# Fitting a nanobody to a galactitol-specific phosphotransferase IIB component

The nanobody covers a strand edge, a neighboring helix and an acidic loop on the galactitol-specific phosphotransferase enzyme IIB component from Eubacteriaceae. This surface mixes charged side chains with hydrophobic ones.

Target sequence: MKTVLVACGAAVATSTVVAKKIEKIASENGVELKTVQAKASEVAQKAAEIKPDIIVCTCQLEGDVDIPVMNGRSFLTGINLQKTTGELLEILRG

Starting nanobody: DVQLVESGGGLVQPGGSLRLSCAASGFTSSLYSMGWFRQAPGKEREFIGAISNFGGITYYAISERGRFTISRDNSKNTLYLQMNSLRPEDTAVYYCAASRSPALDRRRESSYDYWGQGTLVTVSS

Modelled complex:
Amino acid sequence: MKTVLVACGAAVATSTVVAKKIEKIASENGVELKTVQAKASEVAQKAAEIKPDIIVCTCQLEGDVDIPVMNGRSFLTGINLQKTTGELLEILRG
Amino acid sequence: DVQLVESGGGLVQPGGSLRLSCAASGFTSSLYSMGWFRQAPGKEREFIGAISNFGGITYYAISERGRFTISRDNSKNTLYLQMNSLRPEDTAVYYCAASRSPALDRRRESSYDYWGQGTLVTVSS
Repeated sequence: MKTVLVACGAAVATSTVVAKKIEKIASENGVELKTVQAKASEVAQKAAEIKPDIIVCTCQLEGDVDIPVMNGRSFLTGINLQKTTGELLEILRG
Repeated sequence: DVQLVESGGGLVQPGGSLRLSCAASGFTSSLYSMGWFRQAPGKEREFIGAISNFGGITYYAISERGRFTISRDNSKNTLYLQMNSLRPEDTAVYYCAASRSPALDRRRESSYDYWGQGTLVTVSS
């Protein structure tokens, strides 16, 4: 089971939208995962605590992280969504 | 065959900046994830960071975050490493590498199938 940390700026609804899209993509592709949401300012601390497999972020991250970071804006805009989805699934399956 | 050629190395003063390029040939770059490594004199080669096939995912060694930026331009088959705030301990031969596997968690040298010959960066007064 893989863990995805989803981070957005001040808008909690935005991270929920991204997290739900990631959960739907995983379900449609037979991938077992868990999403955890955090504010951008808390990402470094949260990542150290839960050690997610990937961070998906729509905002500038603060602090250093030792985890792959994906630009999550594609899940909101639809732009480059196929490429972003493919890269996400490769991390989740590997 | 796949060839990777690094360029942009040289002598730079502490606090300076340098941009390394890695020109790739003999493959469609969007089929490969790519990374940067370095080897300082007397040390084992160490991981700097990696970037996914299309550039949507980046991953850095934590000690280098904030000073180094990896990017790629698939239309030019070129990988870049922007290095800022350089220090004498950054003196090393810098290598670009490519992995046939699209998966990105590539800290290990054994995950990479192709390597360049390296470019020397010297940070000295």

Numbering runs sequentially along each chain and follows no antibody scheme. All structures and outcomes here come from computation, with no assay behind them.

At the start, the binder's CDR2 makes most of the contacts, including backbone hydrogen bonds to target V69 and N71, while CDR3 reaches target D66 and E90. Every swap is in the binder, and each variant is built from and compared with the incumbent, the best design so far.

## 1. S33->T, I57->R, R107->L

Would these swaps be expected to raise or lower binding?

Prediction: Lower it sharply, most likely. The start remains the incumbent.

Binder I57 rests against target I54, P68, M70, E87 and I91, and binder R107 forms a salt bridge with target D66; binder S33 has no steady contact. The variant cannot be placed reliably. A charge in the largely hydrophobic site at 57 is a plausible cause, though the swaps are not separated.

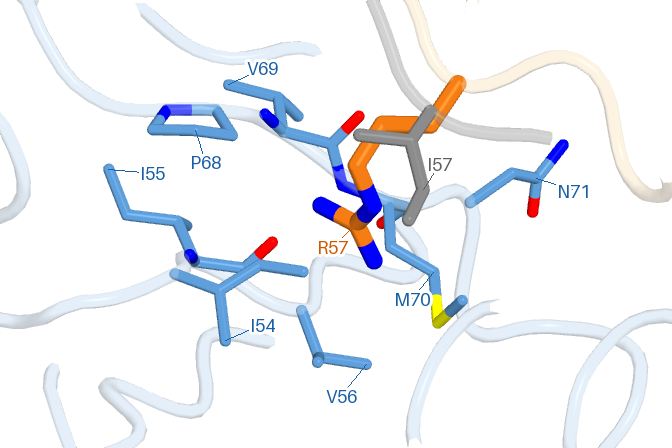
I57->R laid onto the incumbent's pose near target I54, P68 and M70, with the old side chain gray, the new one orange and target residues blue. Only one of the repeated predictions is pictured each time, with dashes for its possible hydrogen bonds; the text follows the consensus of the predictions, so the two can differ.

## 2. I57->S, Y59->I, D105->F

With these swaps, is modelled binding tightened or loosened?

Prediction: Greatly loosened, by the look of it. The incumbent stays.

Binder Y59 hydrogen-bonds to target D66 and lies along D66, I67 and P68, whereas binder D105 has no regular partner. No dependable pose emerges, perhaps because serine shrinks the hydrophobic contact at 57 while isoleucine removes the ring and hydroxyl at 59.

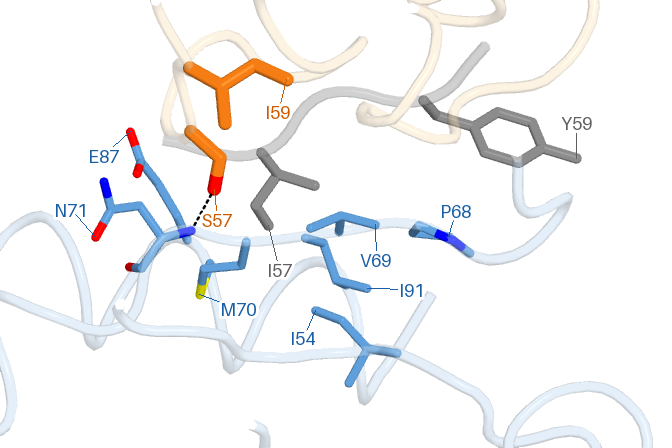
I57->S and Y59->I with target I54, P68, M70 and I91.

## 3. A103->H, L104->Y, R107->N

Would these CDR3 swaps tighten or loosen the predicted grip?

Prediction: Neither, likely. None is kept.

Binder L104 only grazes target I91; tyrosine packs against it and hydrogen-bonds to the backbone of target E87. Meanwhile, binder 103 loses a faint touch on target E90, and 107 loses its salt bridge. Gains and losses may cancel, but that bridge appears dispensable here.

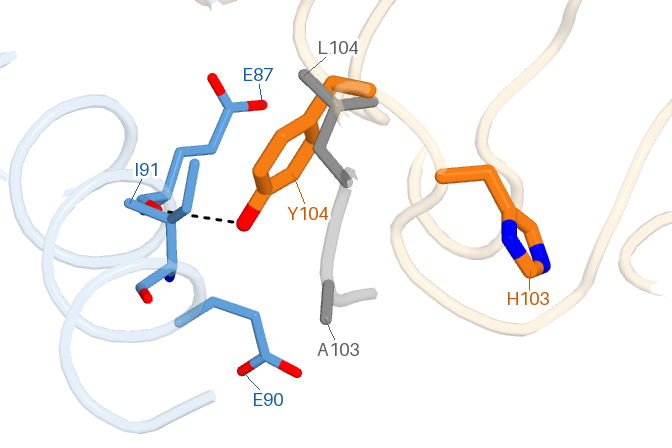
L104->Y and A103->H with target E87, E90 and I91.

## 4. G56->W, T58->Q, A103->K

Claim: this variant and the incumbent are predicted to bind about equally. True or false?

Prediction: False; the variant should bind far worse and is dropped.

Binder G56 and T58 pair backbone to backbone with target N71 and V69, respectively, and binder A103 brushes target E90. The new side chains might disturb that pairing, but without a trustworthy pose the cause stays open.

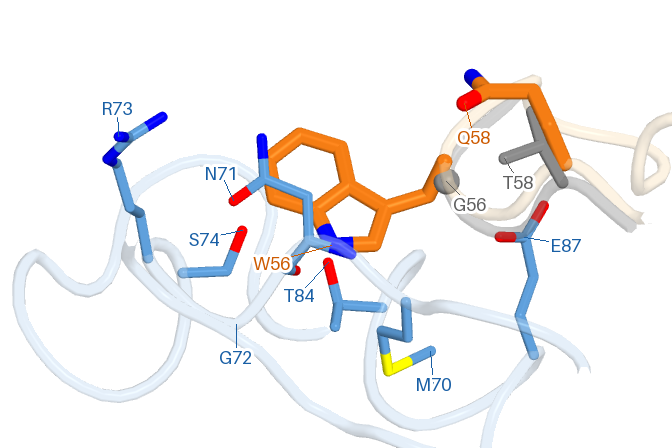
G56->W and T58->Q laid onto the incumbent's pose near target M70, N71 and E87.

## 5. L104->A

Can I order this swap without expecting to lose binding?

Prediction: Yes, binding should improve greatly. This variant becomes the incumbent.

Alanine itself only skims target P68 and I91. The gains lie elsewhere: binder A103 and D105 now settle against target I91, and the backbone of binder G55 hydrogen-bonds to target E87. Trimming a little-used leucine seems to let its neighbors come closer.

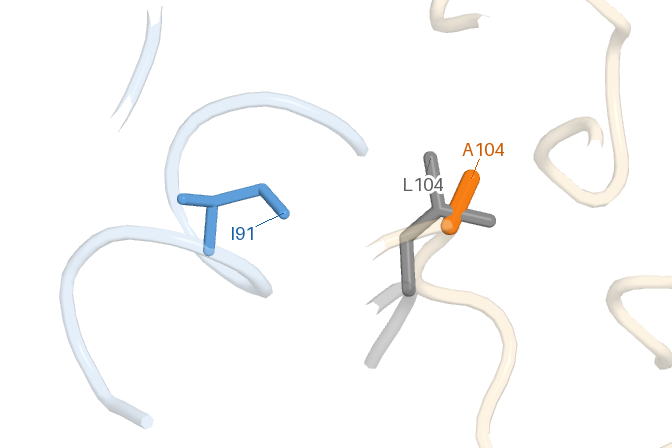
L104->A beside target I91.

## 6. N53->Y, F54->Q, P102->N

Relative to the incumbent, should these swaps raise or lower predicted binding?

Prediction: Lower it a great deal, most likely. The incumbent holds.

Binder F54 lies on target K83 and E87, and binder P102 on target E90; binder N53 hardly reaches target E87. The variant finds no convincing placement. Lysine and glutamate have nonpolar stems, which the two rings may cover better than polar amides can.

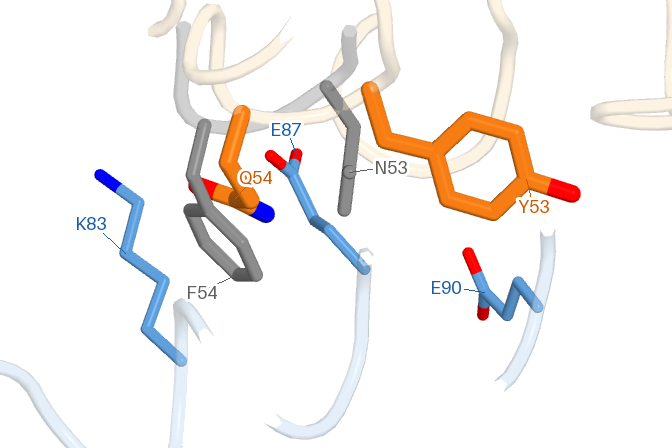
F54->Q and N53->Y with target K83, E87 and E90.

## 7. N53->W, G56->F, S111->E

With these swaps, is computed binding tightened or loosened?

Prediction: Tightened, by the look of it. All three carry forward.

Binder F56 keeps glycine's backbone bond to target N71 and adds packing against N80, K83, T84 and E87. Binder 55 and 56 lose their backbone bonds to target E87, and S52 its packing there. Binder W53 only grazes that glutamate and E111 has no steady contact, so F56 is the likeliest contributor, though it is not tested alone.

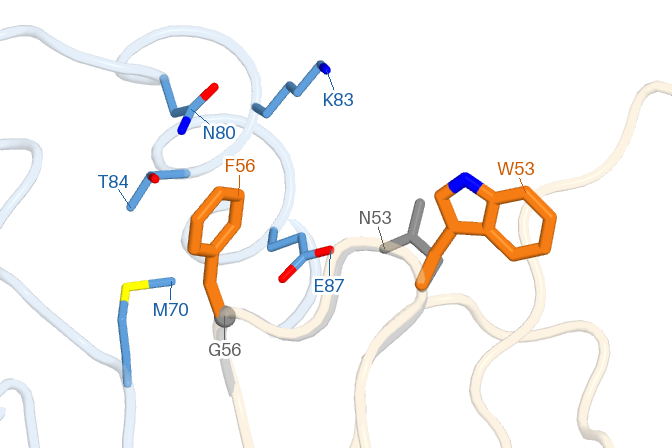
G56->F and N53->W with target N80, K83, T84 and E87.

## 8. F54->D, A104->V, D105->L

Would these swaps tighten or loosen the modelled grip?

Prediction: Loosen it. The incumbent stays.

The nanobody adopts a different pose. Binder 54 leaves target K83 and E87 for a hydrogen bond to N71 and a salt bridge with R73. Binder V104 meets target M70, E87 and I91, and binder L105 pairs with the backbone of target V69. These contacts apparently fail to make up for the original arrangement.

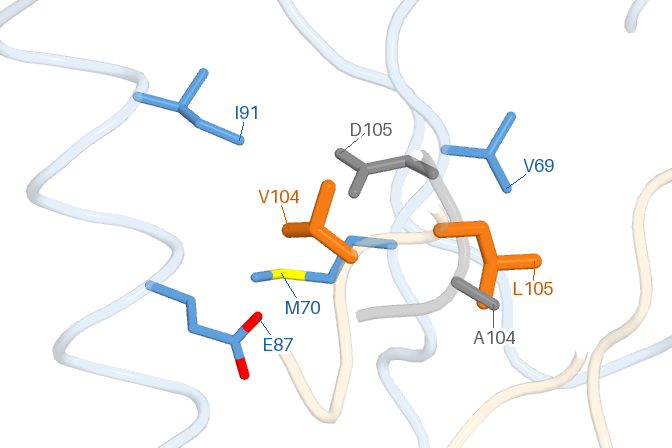
A104->V and D105->L near target V69, M70, E87 and I91, with the old binder laid onto the new pose.

## 9. I57->L

Claim: this variant and the incumbent should bind about equally in the model. True or false?

Prediction: False; the variant is expected to bind worse. Isoleucine stays.

Leucine retains target I54, M70 and I91, adds P68 and V69, and loses E87, against which binder S52 now packs. The contacts do not explain the drop; isoleucine's branching may simply fit better.

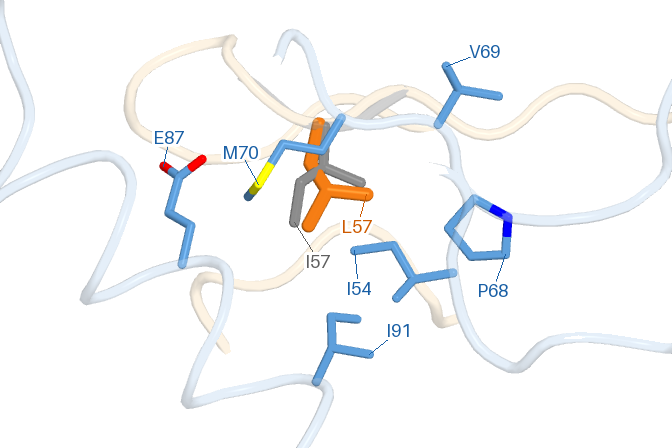
I57->L among target I54, P68, V69, M70 and I91.

## 10. S52->E, F56->M, Y59->F

Can I order these swaps without worrying about predicted binding?

Prediction: No, binding likely drops steeply. None is kept.

Binder S52 hydrogen-bonds to target E87, so glutamate there could set like charges side by side. The variant also loses the ring at 56, which faces the target helix, and the hydroxyl at 59, near target D66. With no reliable pose, repulsion remains only a suspicion.

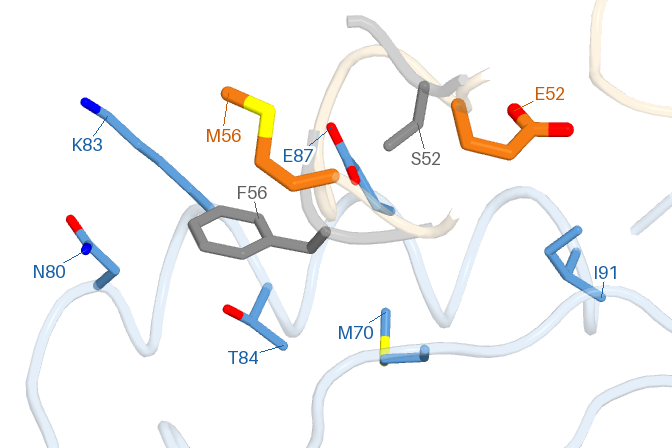
F56->M and S52->E laid onto the incumbent's pose near target K83, T84 and E87.

## 11. F56->I, A104->T, D105->L

Would these swaps be expected to raise or lower binding?

Prediction: Raise it, most likely. This is the new incumbent.

Binder I56 trades target N80 for hydrophobic M70 and keeps its other contacts. Binder T104 hydrogen-bonds to target E90 through both side chain and backbone, where alanine merely brushes P68. Binder A103 gains packing on target E87 and a backbone bond to E90, though it and binder 105 stop packing against target I91. Binder Y59 regains its bond to target D66. Both loops may contribute.

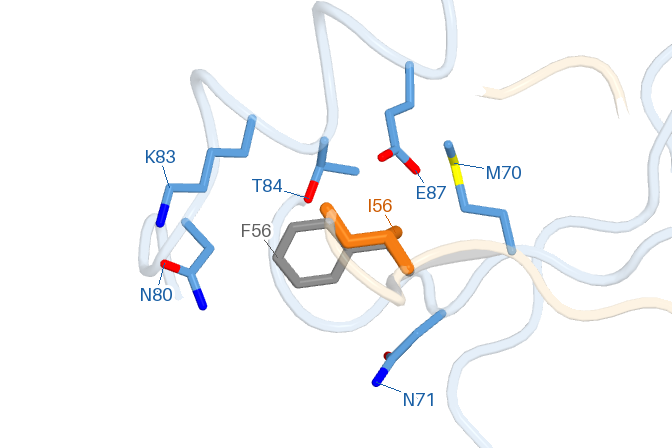
F56->I with target M70, N71, K83, T84 and E87.

## 12. I56->W

With this swap, is predicted binding tightened or loosened?

Prediction: Loosened, it seems. Isoleucine stays.

Tryptophan preserves the backbone bond to target N71 and adds packing on N71 and N80, but gives up M70. Contact with that methionine may be worth more than a broad ring against polar neighbors.

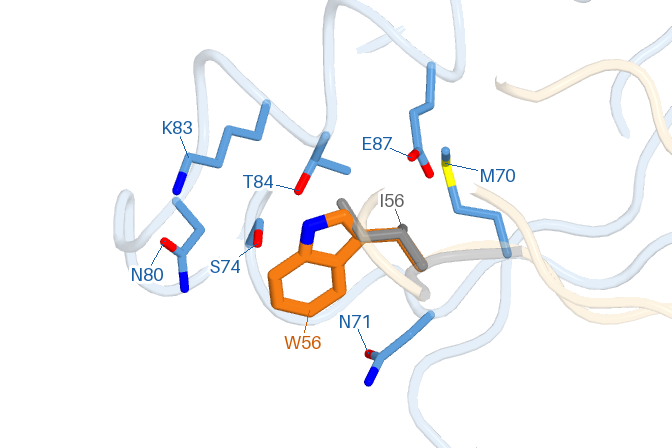
I56->W with target M70, N71, N80 and E87.

## 13. I57->K, T58->V, S101->K

Would these swaps tighten or loosen the computed grip?

Prediction: Loosen it severely. The incumbent holds.

In the incumbent, I57 sits among target I54, P68, M70 and I91, binder T58 pairs with target V69, and binder S101 just reaches target E90. The variant's placement is uncertain. As with arginine, burying a charge at 57 is the probable difficulty.

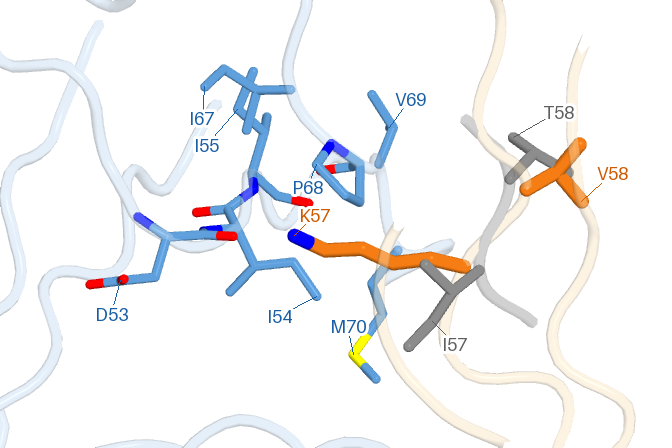
I57->K and T58->V laid onto the incumbent's pose near target I54, P68, V69 and M70.

## 14. I56->G, I57->R, A103->R

Claim: this variant matches the incumbent in predicted binding. True or false?

Prediction: False; it should bind far worse and is set aside.

The swaps remove both isoleucines that touch target M70 and put a long side chain where binder A103 fits against target E87 and E90. No credible pose results, so adding positive charge near this acidic surface seems a poor substitute for fit.

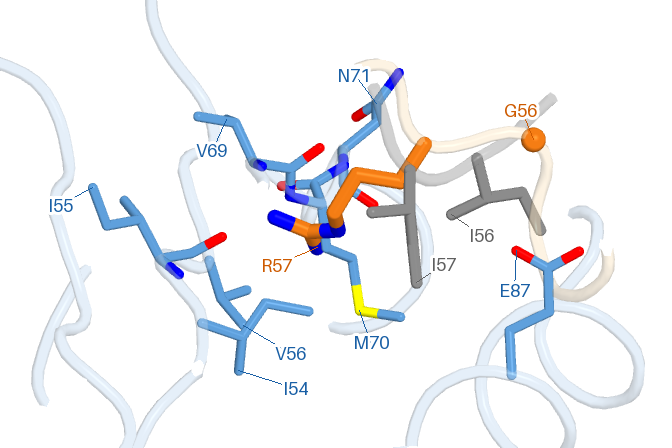
I57->R and I56->G laid onto the incumbent's pose near target I54, M70, N71 and E87.

## 15. I56->G, P102->L, T104->A

Can I order these swaps and expect to keep binding?

Prediction: No, binding likely falls a long way. The incumbent stays.

Binder G56 still bonds to the backbone of target N71 but has no side chain to pack. Binder A104 loses threonine's bonds to target E90, and binder A103 lets go of target E87 and E90. Binder L102 spreads onto target E87 and I91, apparently without compensating.

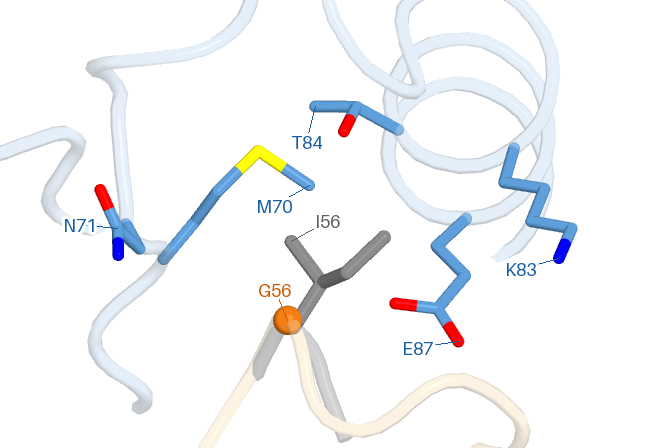
I56->G with target M70, N71, K83, T84 and E87.

## 16. I56->Y, P102->N, A103->K

Relative to the incumbent, would these swaps raise or lower modelled binding?

Prediction: Lower it substantially, most likely. None carries forward.

Binder Y56 gains hydrogen bonds to target N80 and E87 but leaves M70 and T84. Binder N102 scarcely meets target E90, and binder K103 keeps only its backbone bond there. Binder R107 loses its salt bridge. These losses seem to outweigh new packing by binder W53 and T104 on the target helix.

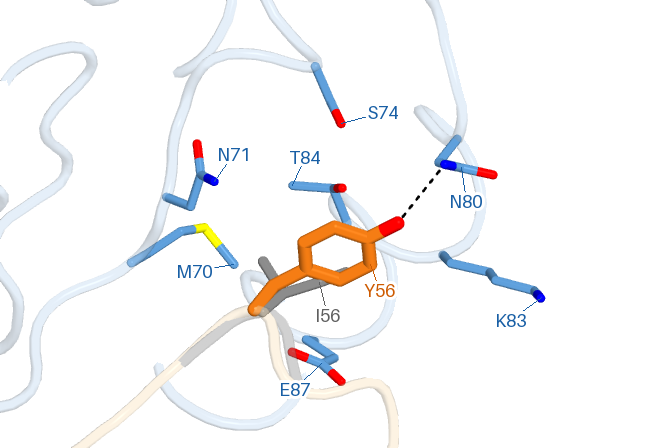
I56->Y with target M70, N80, K83 and E87.

## 17. I57->A

With this swap, is computed binding tightened or loosened?

Prediction: Loosened, by the look of it. Isoleucine stays.

Alanine keeps target M70 but loses I54, P68 and I91. Binder A103 picks up target I91, yet it and binder T104 lose their hydrogen bonds to target E90. Filling the site at 57 may therefore also help position CDR3.

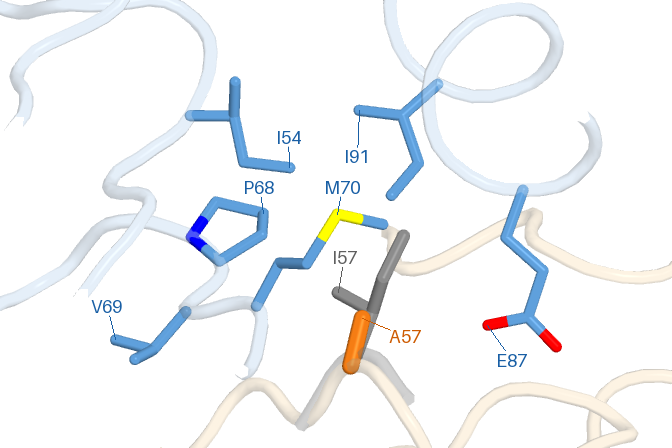
I57->A among target I54, P68, M70 and I91.

## 18. S52->R, W53->F, Y59->F

Would these swaps tighten or loosen the predicted grip?

Prediction: Loosen it greatly. The incumbent holds.

Binder R52 replaces serine's hydrogen bond with salt bridges to target E87 and E90. However, binder positions 53, 54, 56 and 103 each lose a contact with target E87, and binder F59 loses target D66. Arginine may crowd its neighbors, and the missing hydroxyl may add to the cost.

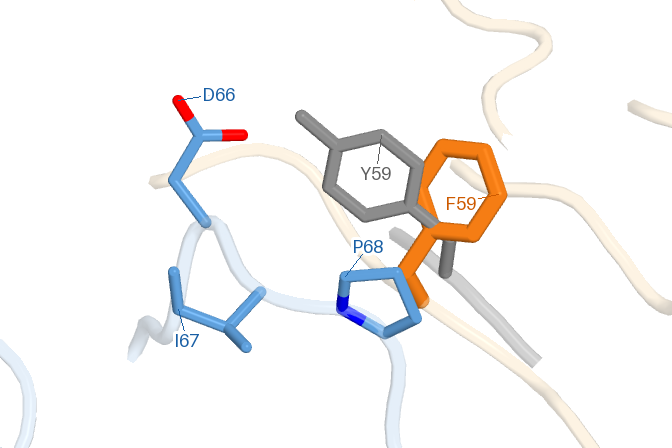
Y59->F with target D66, I67 and P68.

## 19. F54->W, I56->W, P102->L

Claim: this variant and the incumbent are expected to bind about equally. True or false?

Prediction: False; the variant should bind far worse and is dropped.

Binder W54 and L102 keep their predecessors' partners, but W56 again misses target M70. Binder A103 and T104 lose their hydrogen bonds to target E90. Since I56->W alone spares those bonds, added bulk at 54 or 102 may be displacing CDR3.

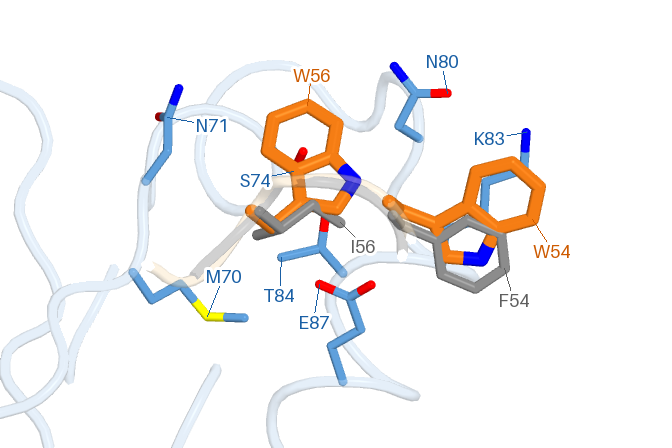
I56->W and F54->W with target M70, N71, K83 and E87.

## What this target wants

The best design is variant 11, predicted to bind far better than the start. Its net swaps are N53->W, G56->I, L104->T, D105->L and S111->E.

Final nanobody: DVQLVESGGGLVQPGGSLRLSCAASGFTSSLYSMGWFRQAPGKEREFIGAISWFGIITYYAISERGRFTISRDNSKNTLYLQMNSLRPEDTAVYYCAASRSPATLRRRESEYDYWGQGTLVTVSS

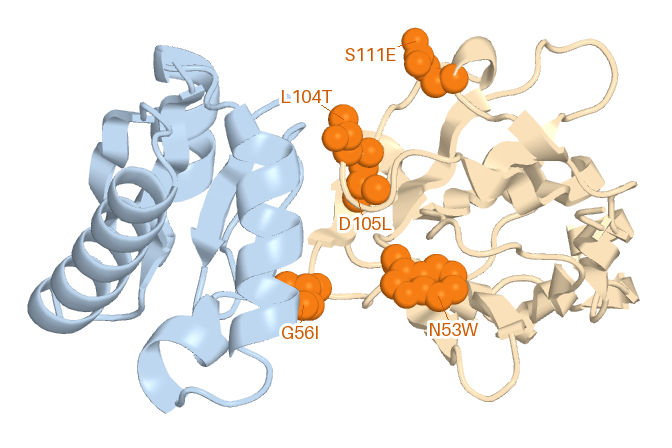
The final complex, with the target pale blue, the binder pale orange and side chains that differ from the start as orange spheres.

The predictions favor a CDR2 whose backbone at 56 and 58 pairs with target N71 and V69. They prefer isoleucine at binder 57, over leucine or alanine, for the patch formed by target I54, P68, M70 and I91. At binder 56 they favor a medium-sized hydrophobic side chain that reaches both target M70 and the helix.

Other preferences rest mostly on combined swaps and are less certain. The favored binder has a small hydrogen-bonding S52 for target E87, an aromatic F54 against the helix, and Y59 with its hydroxyl at target D66. In CDR3, compact P102, A103 and T104 gather around target E90. Binder W53, L105 and E111 make little or no direct contact.

The predictions disfavor variants with charge at binder 52 or 57, polar replacements at 54, tryptophan at 56, or replacement of the proline at 102. Across this surface, they favor close packing and intact hydrogen bonds over added salt bridges.